# Mutating an antibody Fv against a zinc-ribbon protein

The surface covered by this antibody Fv was a patch of β-strands and adjoining loops on a zinc-ribbon 15 domain-containing protein from Dactylosporangium. It offered exposed backbone along one strand, a turn of small residues, and a mixture of charged and aromatic side chains.

Target sequence: MLIFGWGWRVKHLRTLTLRCPYCGNTVAHPLYKKVLKLSLFFVPLIPLRVKHTVQCTACATERDAEPALIS

Starting Fv: VH: QVQLVQSGAEVKKPGSSVKVSCKASGGSISNLYISWVRQAPGQGLEWMGWIRAKYGETNYAQKFQGRVIITADESSNTAYMELNSLKSEDTAVYYCAKHAHRISYDGGPTPYLILVIWGQGTMVTVSS VL: DIVLTQTPLSLPVSLGDQASISCRSSQSLVDDDGNNELHWYLQKPGQSPKLLIYKASIRRSGVPDRFSGSGSGTDFTLKISRVEAEDLGVYFCSQDVNGDTATFGAGTKLELK

Here is the predicted structure of the unmutated complex.
């Protein structure tokens, strides 16, 4: 019997001090890596999608992270 | 910084309607989502609905569907909440609040019900 | 509708105490992106609510670090490590996991003994 499932795995990578382009404040921005993984036999094995997001802690804006922030 | 300033207190009779205004300053309402939340005296918070001012898109809580009308006027930078067929149970402070933004390179803004800036509240009293 | 149950409803404290407030959801608050869409607000007496913590654990800029949020799925906690006078008021949790509607918990009143 083949068991499939999928789910997001979210990891906080680091927190950066950035100027938010939407509110103009220079505040903490936690950076997250989000990986959608396919699970086989209850083991998350295959990444289906990867994205990175940052959060502005002043205005709570969520946005996709610029490539420079990821490296 | 965006600020939200609401209209003054109102006293209404049962069966009537009230229209509360929420004027934005320090930024345009056009790219914002605005929610309305009420609080009866001594009670908790109750979300009523939101509007995306730019397109007039709204969504209402089931409890208020059919009685609430949320609108926005971009030229006056003001959102409005109208509640019809008032009852004594509608006596409450009514707040407007600005949502946080969620920006995707592919998808554009979506409703994102984290209420980051609140108006001062408008007391509406419904009494016979 | 998703029901949020806060406990306790009233939390008497002395200044300097640690305080802990629970919010339990009738359904998982993990959204399609893997976020816990649970948020905490403080309403001080005579004031509008103010956002403290969003997405369970992200503290808003300007909120003192004595505030922390934790939890995932259905069980969430707000902790205050050393209560100060300006922390008194009513704490509400809220959720928007489905992305288009919100509900609030009934509130927890933090008050002096």
């Amino acid at each position: 019997m083949l068991i499939f499932g999928w789910g997001w795995r979210v990891k906080h990578l680091r927190t950066l001090t950035l100027r938010c382009p939407y509110c103009g404040n220079t505040v903490a921005h936690p950076l997250y890596k989000k990986v959608l993984k396919l699970s086989l036999f209850f083991v998350p094995l295959i990444p289906l999608r990867v994205k990175h997001t940052v959060q502005c802690t002043a205005c709570a804006t969520e946005r996709d992270a610029e490539p420079a922030l990821i490296s | 910084q965006v600020q939200l300033v609401q209209s003054g207190a109102e006293v209404k009779k049962p069966g009537s309607s009230v229209k509360v205004s929420c004027k934005a300053s320090g930024g345009s309402i056009s790219n914002l989502y605005i929610s309305w939340v009420r609080q009866a005296p001594g009670q908790g918070l109750e979300w009523m609905g939101w509007i995306r001012a730019k397109y007039g898109e709204t969504n209402y809580a089931q409890k208020f569907q059919g009685r609430v009308i949320i609108t926005a006027d971009e030229s006056s930078n003001t959102a409005y909440m109208e509640l019809n067929s008032l009852k004594s149970e509608d006596t409450a402070v009514y707040y407007c609040a600005k949502h946080a933004h969620r920006i995707s390179y592919d998808g554009g803004p979506t409703p994102y019900l984290i209420l980051v800036i609140w108006g001062q509240g408008t007391m509406v009293t419904v009494s016979s | 509708d998703i029901v949020l149950t806060q406990t306790p409803l009233s939390l008497p404290v002395s200044l300097g105490d640690q305080a802990s407030i629970s919010c339990r959801s009738s359904q998982s608050l993990v959204d399609d992106d893997g976020n816990n869409e649970l948020h905490w607000y403080l309403q001080k007496p005579g004031q509008s609510p103010k956002l403290l913590i969003y997405k369970a654990s992200i503290r808003r800029s300007g909120v003192p670090d004595r505030f922390s949020g934790s939890g995932s799925g259905t069980d969430f906690t707000l902790k205050i490590s050393r209560v100060e006078a300006e922390d008194l008021g009513v704490y509400f949790c809220s959720q928007d996991v489905n992305g288009d509607t919100a509900t609030f918990g009934a509130g927890t009143k933090l008050e002096l003994k």

The structures and outcomes described here were all computed, with no affinity measurements behind them. Binder residues carry a VH or VL label and are numbered sequentially along each chain; unlabelled residues belong to the target.

Initially, CDR-H3 ran along the target from A60 to D64, pairing with the backbone of E62. CDR-L2 covered Q55, T57 and A58, while CDR-L1 reached W8, K34 and K51. Each step mutated the parent sequence, meaning the best design so far.

## Step 1: VH R to K at position 102, VH I to S at 103, VL R to P at 60

VH R102 formed a salt bridge with E62, VH I103 lay against Y22 and R63, and VL R60 hydrogen-bonded to the A58 backbone. The mutant was predicted to bind far worse and was dropped. No reliable pose emerged. Serine may have given up hydrophobic contact, or proline distorted CDR-L2, but the three effects could not be separated.

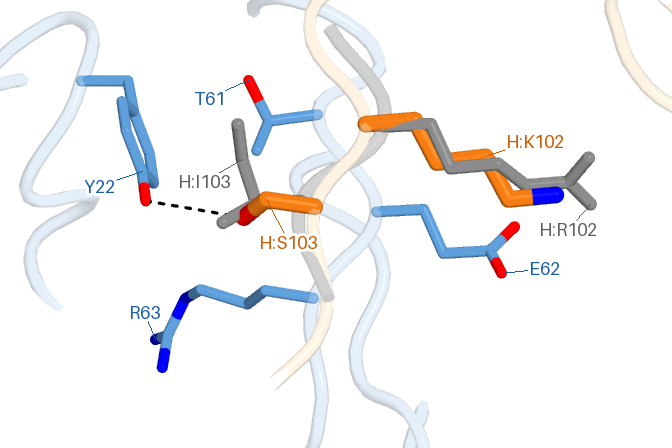
VH R to K at position 102 and I to S at 103, with old side chains gray, new ones orange, and target Y22, T61, E62 and R63 blue. The close-ups each come from a single predicted structure, whose polar contacts are dashed; the discussion ignores those that don't recur across predictions.

## Step 2: VL G to S at position 34, VL S to G at 61

VL G34 grazed W8 and V10, while VL S61 nestled among V27, T57 and A58, sharing a backbone hydrogen bond with T57. The calculation strongly disfavored the pair. The Fv could not be placed with confidence, perhaps because glycine loosened the serine's close fit.

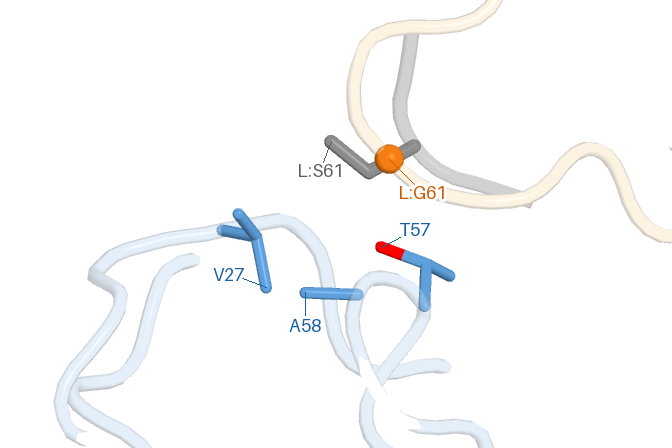
VL S to G at position 61, beside target V27, T57 and A58.

## Step 3: VH S to K at position 104, VL G to L at 34

Both old residues were peripheral, VH S104 brushing D64 and VL G34 skimming W8 and V10. This variant was expected to be a weaker binder. Lysine might in principle have paired with D64, but there was no dependable structure to show either mutation's effect.

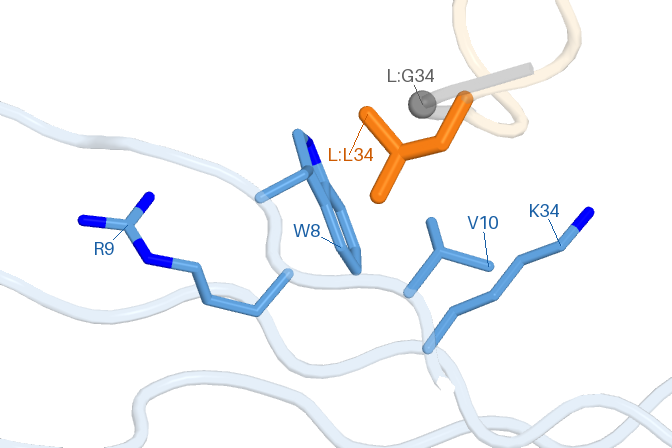
VL G to L at position 34, with target W8, R9, V10 and K34.

## Step 4: VH S to N at position 104, VH V to W at 116

VH S104 made only glancing contact with D64, as did VH V116 with C59 and A60. Predicted binding fell sharply, and the pose became uncertain. Tryptophan may have been too bulky beside the target's turn, although it was not tested alone.

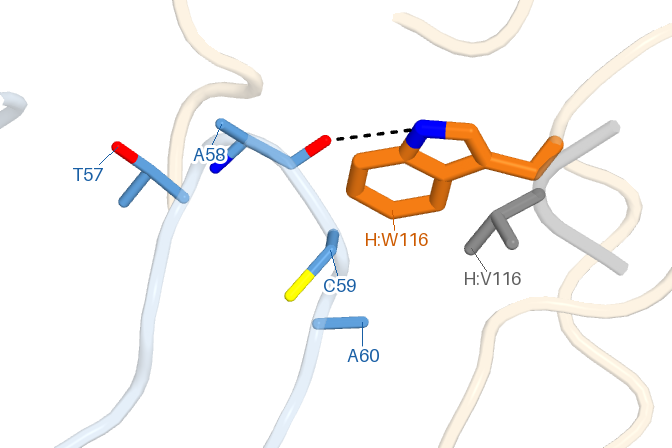
VH V to W at position 116, near target T57 through A60.

## Step 5: VH H to A at position 101, I to V at 103, Y to L at 112

VH H101 rested on T61, VH I103 on Y22 and R63, and VH Y112 on E62. Predicted binding was about the same, so the parent sequence stayed. VH A101 still touched T61, VH V103 kept Y22 but lost R63, and VH L112 made no consistent contact. The backbone hydrogen bonds to E62 survived, suggesting that strand pairing mattered more here than side-chain bulk.

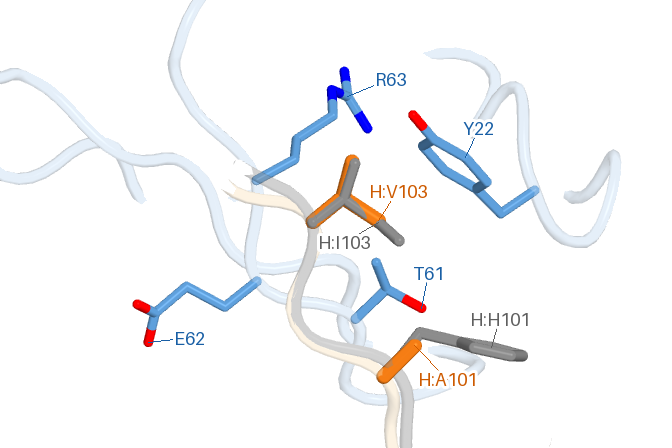
VH H to A at position 101 and I to V at 103, with target Y22 and T61 through R63.

## Step 6: VH H to P at position 101, G to H at 108

VH H101 contacted T61 and the E62 backbone, whereas VH G108 had no regular partner. The calculation disfavored the variant. VH P101 retained both contacts and VH H108 added none, so the contacts did not explain the loss.

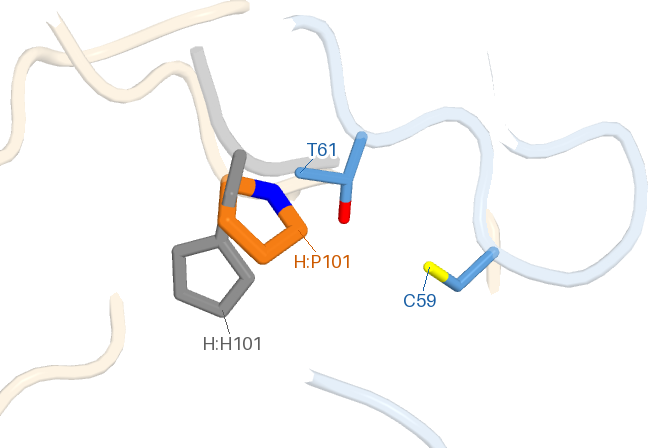
VH H to P at position 101, near target C59 and T61.

## Step 7: VH H to P at position 101, I to V at 103

VH H101 and VH I103 both paired with the E62 backbone, their side chains covering T61, Y22 and R63. The mutant was predicted to bind worse. Only the R63 contact disappeared, as in the neutral step 5. Proline, shared with step 6, was the likelier cause, possibly because its ring strained the paired strand.

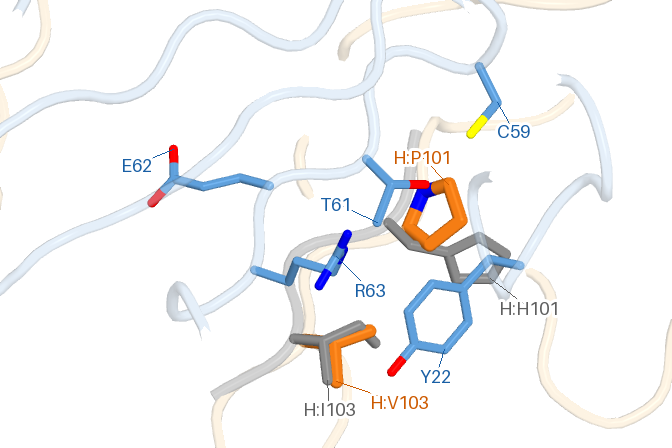
VH H to P at position 101 and I to V at 103, with target Y22, C59 and T61 through R63.

## Step 8: VH R to H at position 102, VH Y to F at 112, VL S to L at 61

VH R102 and VH Y112 both engaged E62, and VL S61 fitted against V27, T57 and A58. The result was expected to be a much weaker binder, leaving the starting Fv as the parent sequence. Its pose was unresolved. Histidine, shorter and mostly neutral, probably replaced the salt bridge poorly, and leucine may have crowded the serine's site.

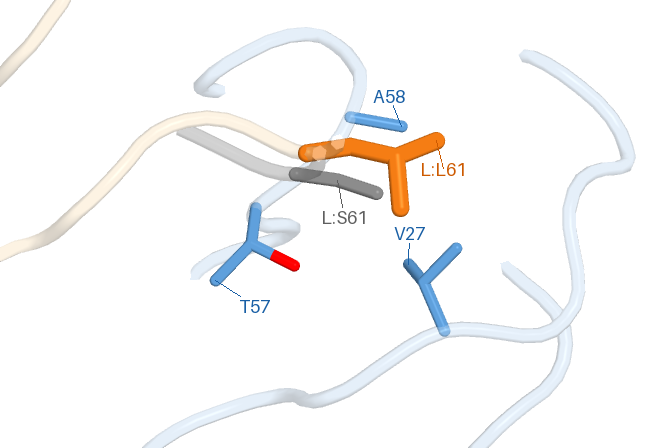
VL S to L at position 61, beside target V27, T57 and A58.

## Step 9: VH H to F at position 101, VL G to L at 34, VL Y to L at 54

VH H101 lay on T61, and VL G34 just reached W8 and V10. The framework residue VL Y54 touched A60 and hydrogen-bonded to the C56 backbone. The modelled interface improved, and all three mutations entered the parent sequence.

VH F101 preserved the histidine's contacts, while VL L34 packed against W8, R9 and V10. VL L54 gave up the hydrogen bond but lay against Q55 and A60, and neighboring VL K55 gained a hydrogen bond to Q55. A closer fit around Q55 was plausible, though no single mutation could be credited.

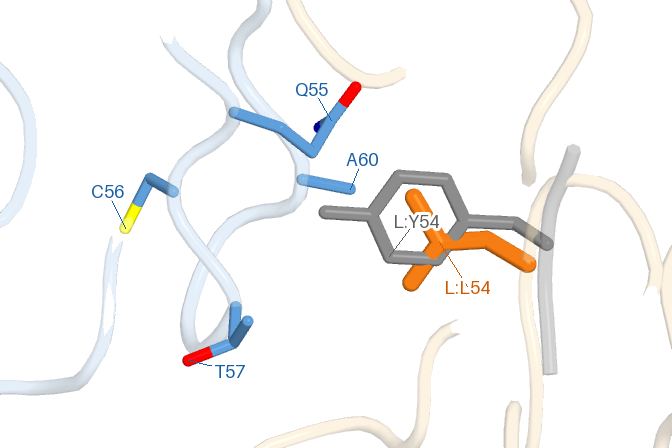
VL Y to L at position 54, with target Q55, C56, T57 and A60.

## Step 10: VH S to N at position 104, VL L to I at 54

VH S104 brushed D64, and VL L54 touched Q55 and A60. The calculation was indifferent, and the parent sequence stood. VH N104 packed against D64 and VH I103 reached R63, but VL I54 lost Q55 and VH Y105 lost its backbone hydrogen bond to D64. Gains and losses may have cancelled. Tolerance of asparagine here also pointed toward tryptophan as the problem in step 4.

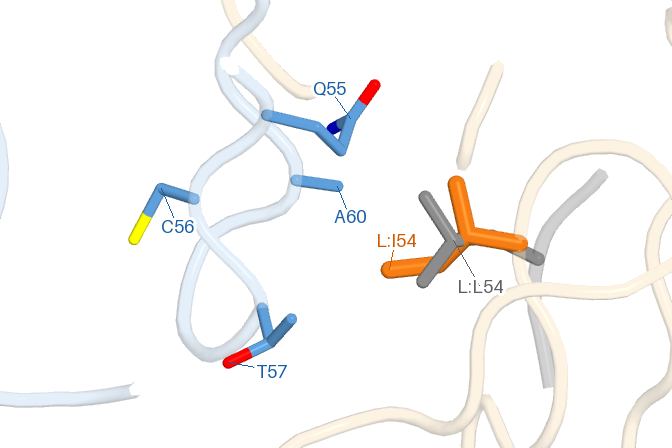
VL L to I at position 54, with target Q55, C56, T57 and A60.

## Step 11: VH I to V at position 103, V to T at 116

VH I103 now touched Y22 and paired with the backbones of both E62 and D64, while VH V116 grazed C59 and A60. Predicted binding was essentially unchanged, and neither mutation was kept. Both replacements reproduced the old contacts, presumably because they retained a similar β-branched shape.

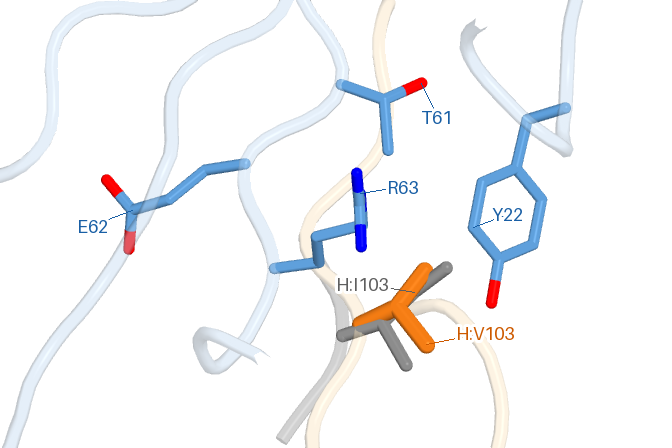
VH I to V at position 103, with target Y22 and T61 through R63.

## Step 12: VH S to N at position 104, VL R to Y at 60

VH S104 sat at the edge of D64, and VL R60 donated a hydrogen bond to the A58 backbone. The pair was strongly disfavored by the calculation and gave no trustworthy pose. Since asparagine had been tolerated in step 10, suspicion fell on losing the arginine, whose flexible reach tyrosine probably could not match.

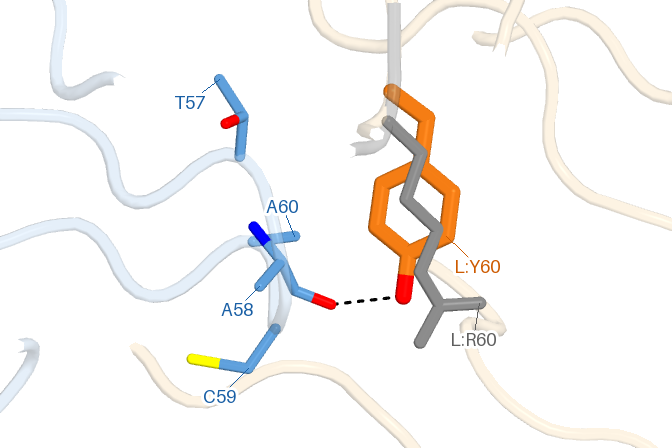
VL R to Y at position 60, near target T57 through A60.

## Step 13: VH I to V at position 103, VL L to Y at 54

VH I103 leaned on Y22, and VL L54 on Q55 and A60. The modelled interface deteriorated. VH V103 kept the isoleucine's contacts. The restored VL Y54 bonded to the C56 backbone and touched T57 and A60 but not Q55, while VL D33 lost a salt bridge to K34. With valine apparently harmless in step 11, this suggested that VL L54 had contributed to the gain in step 9.

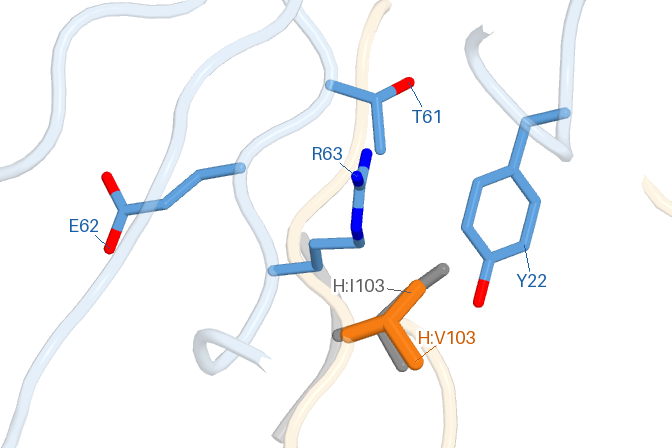
VH I to V at position 103, beside target Y22, T61, E62 and R63.

## Step 14: VH S to G at position 104, VL R to L at 59

VH S104 scarcely met D64, and VL R59 was similarly marginal at T57. The variant was predicted to bind worse. VL L59 remained marginal, and VH G104 had no lasting contact.

Nearby, VH I103 lost Y22 and its backbone bond to E62, and VH Y105 lost its backbone bond to D64. New contacts from VH F101 to Y22 and VH Y112 to the A60 backbone apparently did not compensate. Glycine's flexibility may have unsettled the paired strand.

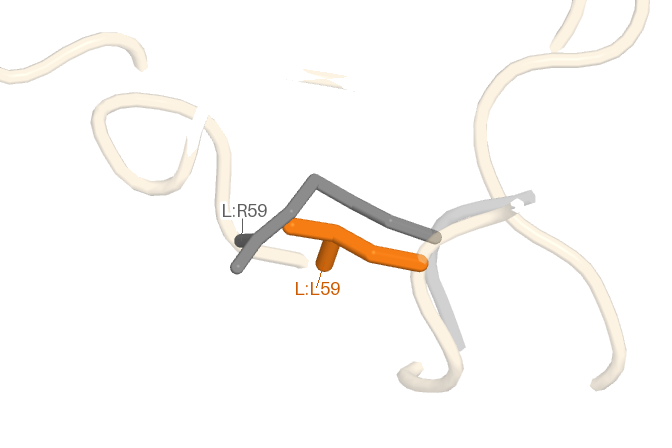
VL R to L at position 59, with no target residue close enough to draw.

## Step 15: VH V to F at position 116, VL D to N at 33, VL K to S at 55

VH V116 skimmed C59 and A60. VL D33 formed salt bridges with K34 and K51, although it lay near the like-charged E62, and VL K55 bonded to Q55 and formed a salt bridge with E62. The mutant was expected to be a weaker binder.

VL N33 made hydrogen bonds to both lysines, VL S55 only grazed Q55, and VL S61 lost A58. VH F116 gained packing on C59, as did VH I114 on A60, but the missing salt bridges probably outweighed this.

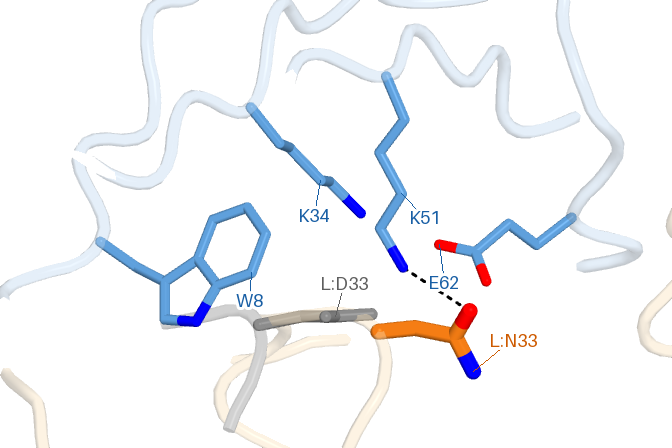
VL D to N at position 33, with target W8, K34, K51 and E62.

## Step 16: VH Y to F at position 105, VL L to G at 34

VH Y105 lay against D64 and bonded to it through its own backbone, while VL L34 covered W8, R9 and V10. The calculation favored this pair, which became the parent sequence.

VH F105 kept both D64 contacts and added A65. The restored VL G34 gave up most of the leucine's contact, and VL D33 lost its salt bridge to K34. Removing the hydroxyl may have let the ring settle better, although the mutations were not separated. The leucine's packing appeared dispensable.

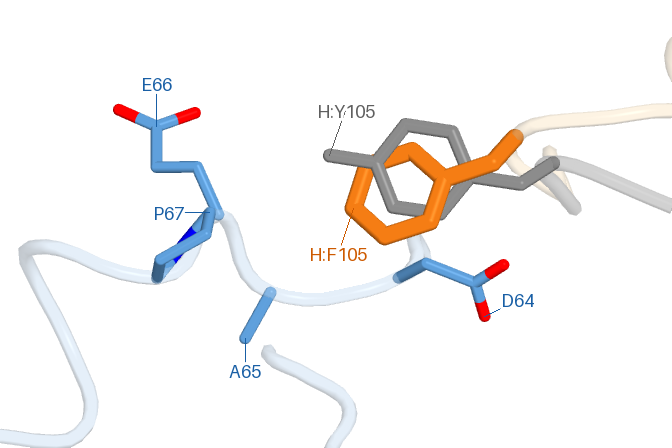
VH Y to F at position 105, beside target D64 through P67.

## Step 17: VH H to Q at position 99, VL G to R at 34

VH H99 had no persistent target contact, and VL G34 lightly touched W8 and V10. The variant was predicted to bind better, and both mutations were kept.

Neither new residue held a contact with the target. Elsewhere, VH F101 picked up packing on T61 and VH V116 on C59, and VL D33 no longer lay close to E62. Against that, VL D32 lost its backbone hydrogen bond to W8, VL N35 lost its bond to K34, and VH R102 approached the like-charged K34. An indirect adjustment of the loops was possible, but the contacts gave no clear explanation.

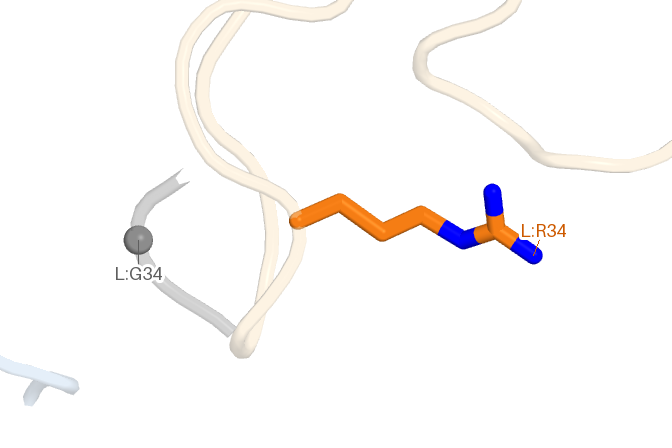
VL G to R at position 34, with the old binder overlaid on the new pose and no target residue close enough to draw.

## The resulting Fv and what the target wanted

Step 17 gave the best design, predicted to bind far better than the start, with a confidently modelled interface. Its VH carried H to Q at position 99, H to F at 101 and Y to F at 105. Its VL carried G to R at position 34 and Y to L at 54.

Final Fv: VH: QVQLVQSGAEVKKPGSSVKVSCKASGGSISNLYISWVRQAPGQGLEWMGWIRAKYGETNYAQKFQGRVIITADESSNTAYMELNSLKSEDTAVYYCAKQAFRISFDGGPTPYLILVIWGQGTMVTVSS VL: DIVLTQTPLSLPVSLGDQASISCRSSQSLVDDDRNNELHWYLQKPGQSPKLLILKASIRRSGVPDRFSGSGSGTDFTLKISRVEAEDLGVYFCSQDVNGDTATFGAGTKLELK

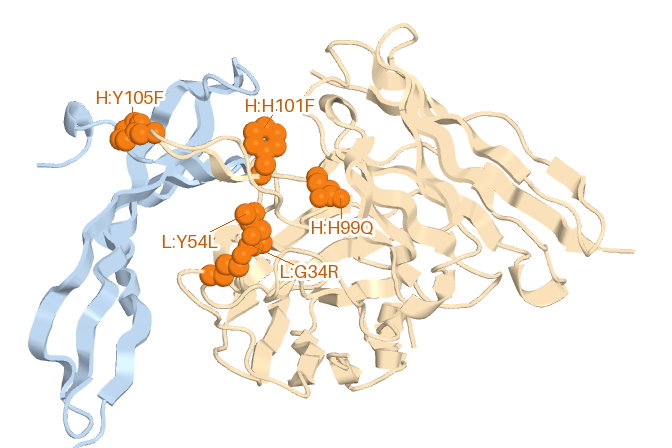
The whole final complex, with the target pale blue, the Fv pale orange and side chains differing from the start as orange spheres.

The predictions favored a CDR-H3 paired with the target backbone at E62 and D64. Its preferred form had phenylalanine at VH 101 over T61, a branched hydrophobic residue at VH 103 against Y22, and phenylalanine at VH 105 beside D64 and A65. They also favored keeping complementary charges, with VH R102 and VL K55 facing E62, and VL D33 facing K34 and K51.

Around the target's turn, the calculation preferred leucine at VL 54, arginine at VL 60 for the A58 backbone, and a small serine at VL 61. VH Q99 and VL R34 were favored as a pair, without steady contacts of their own.

The predictions argued against proline at VH 101, glycine at VH 104, large aromatics at VH 116, replacing VL R60 or VL S61, and neutralizing the salt-bridging residues. Because every step combined mutations, each of these single-position preferences remained an inference.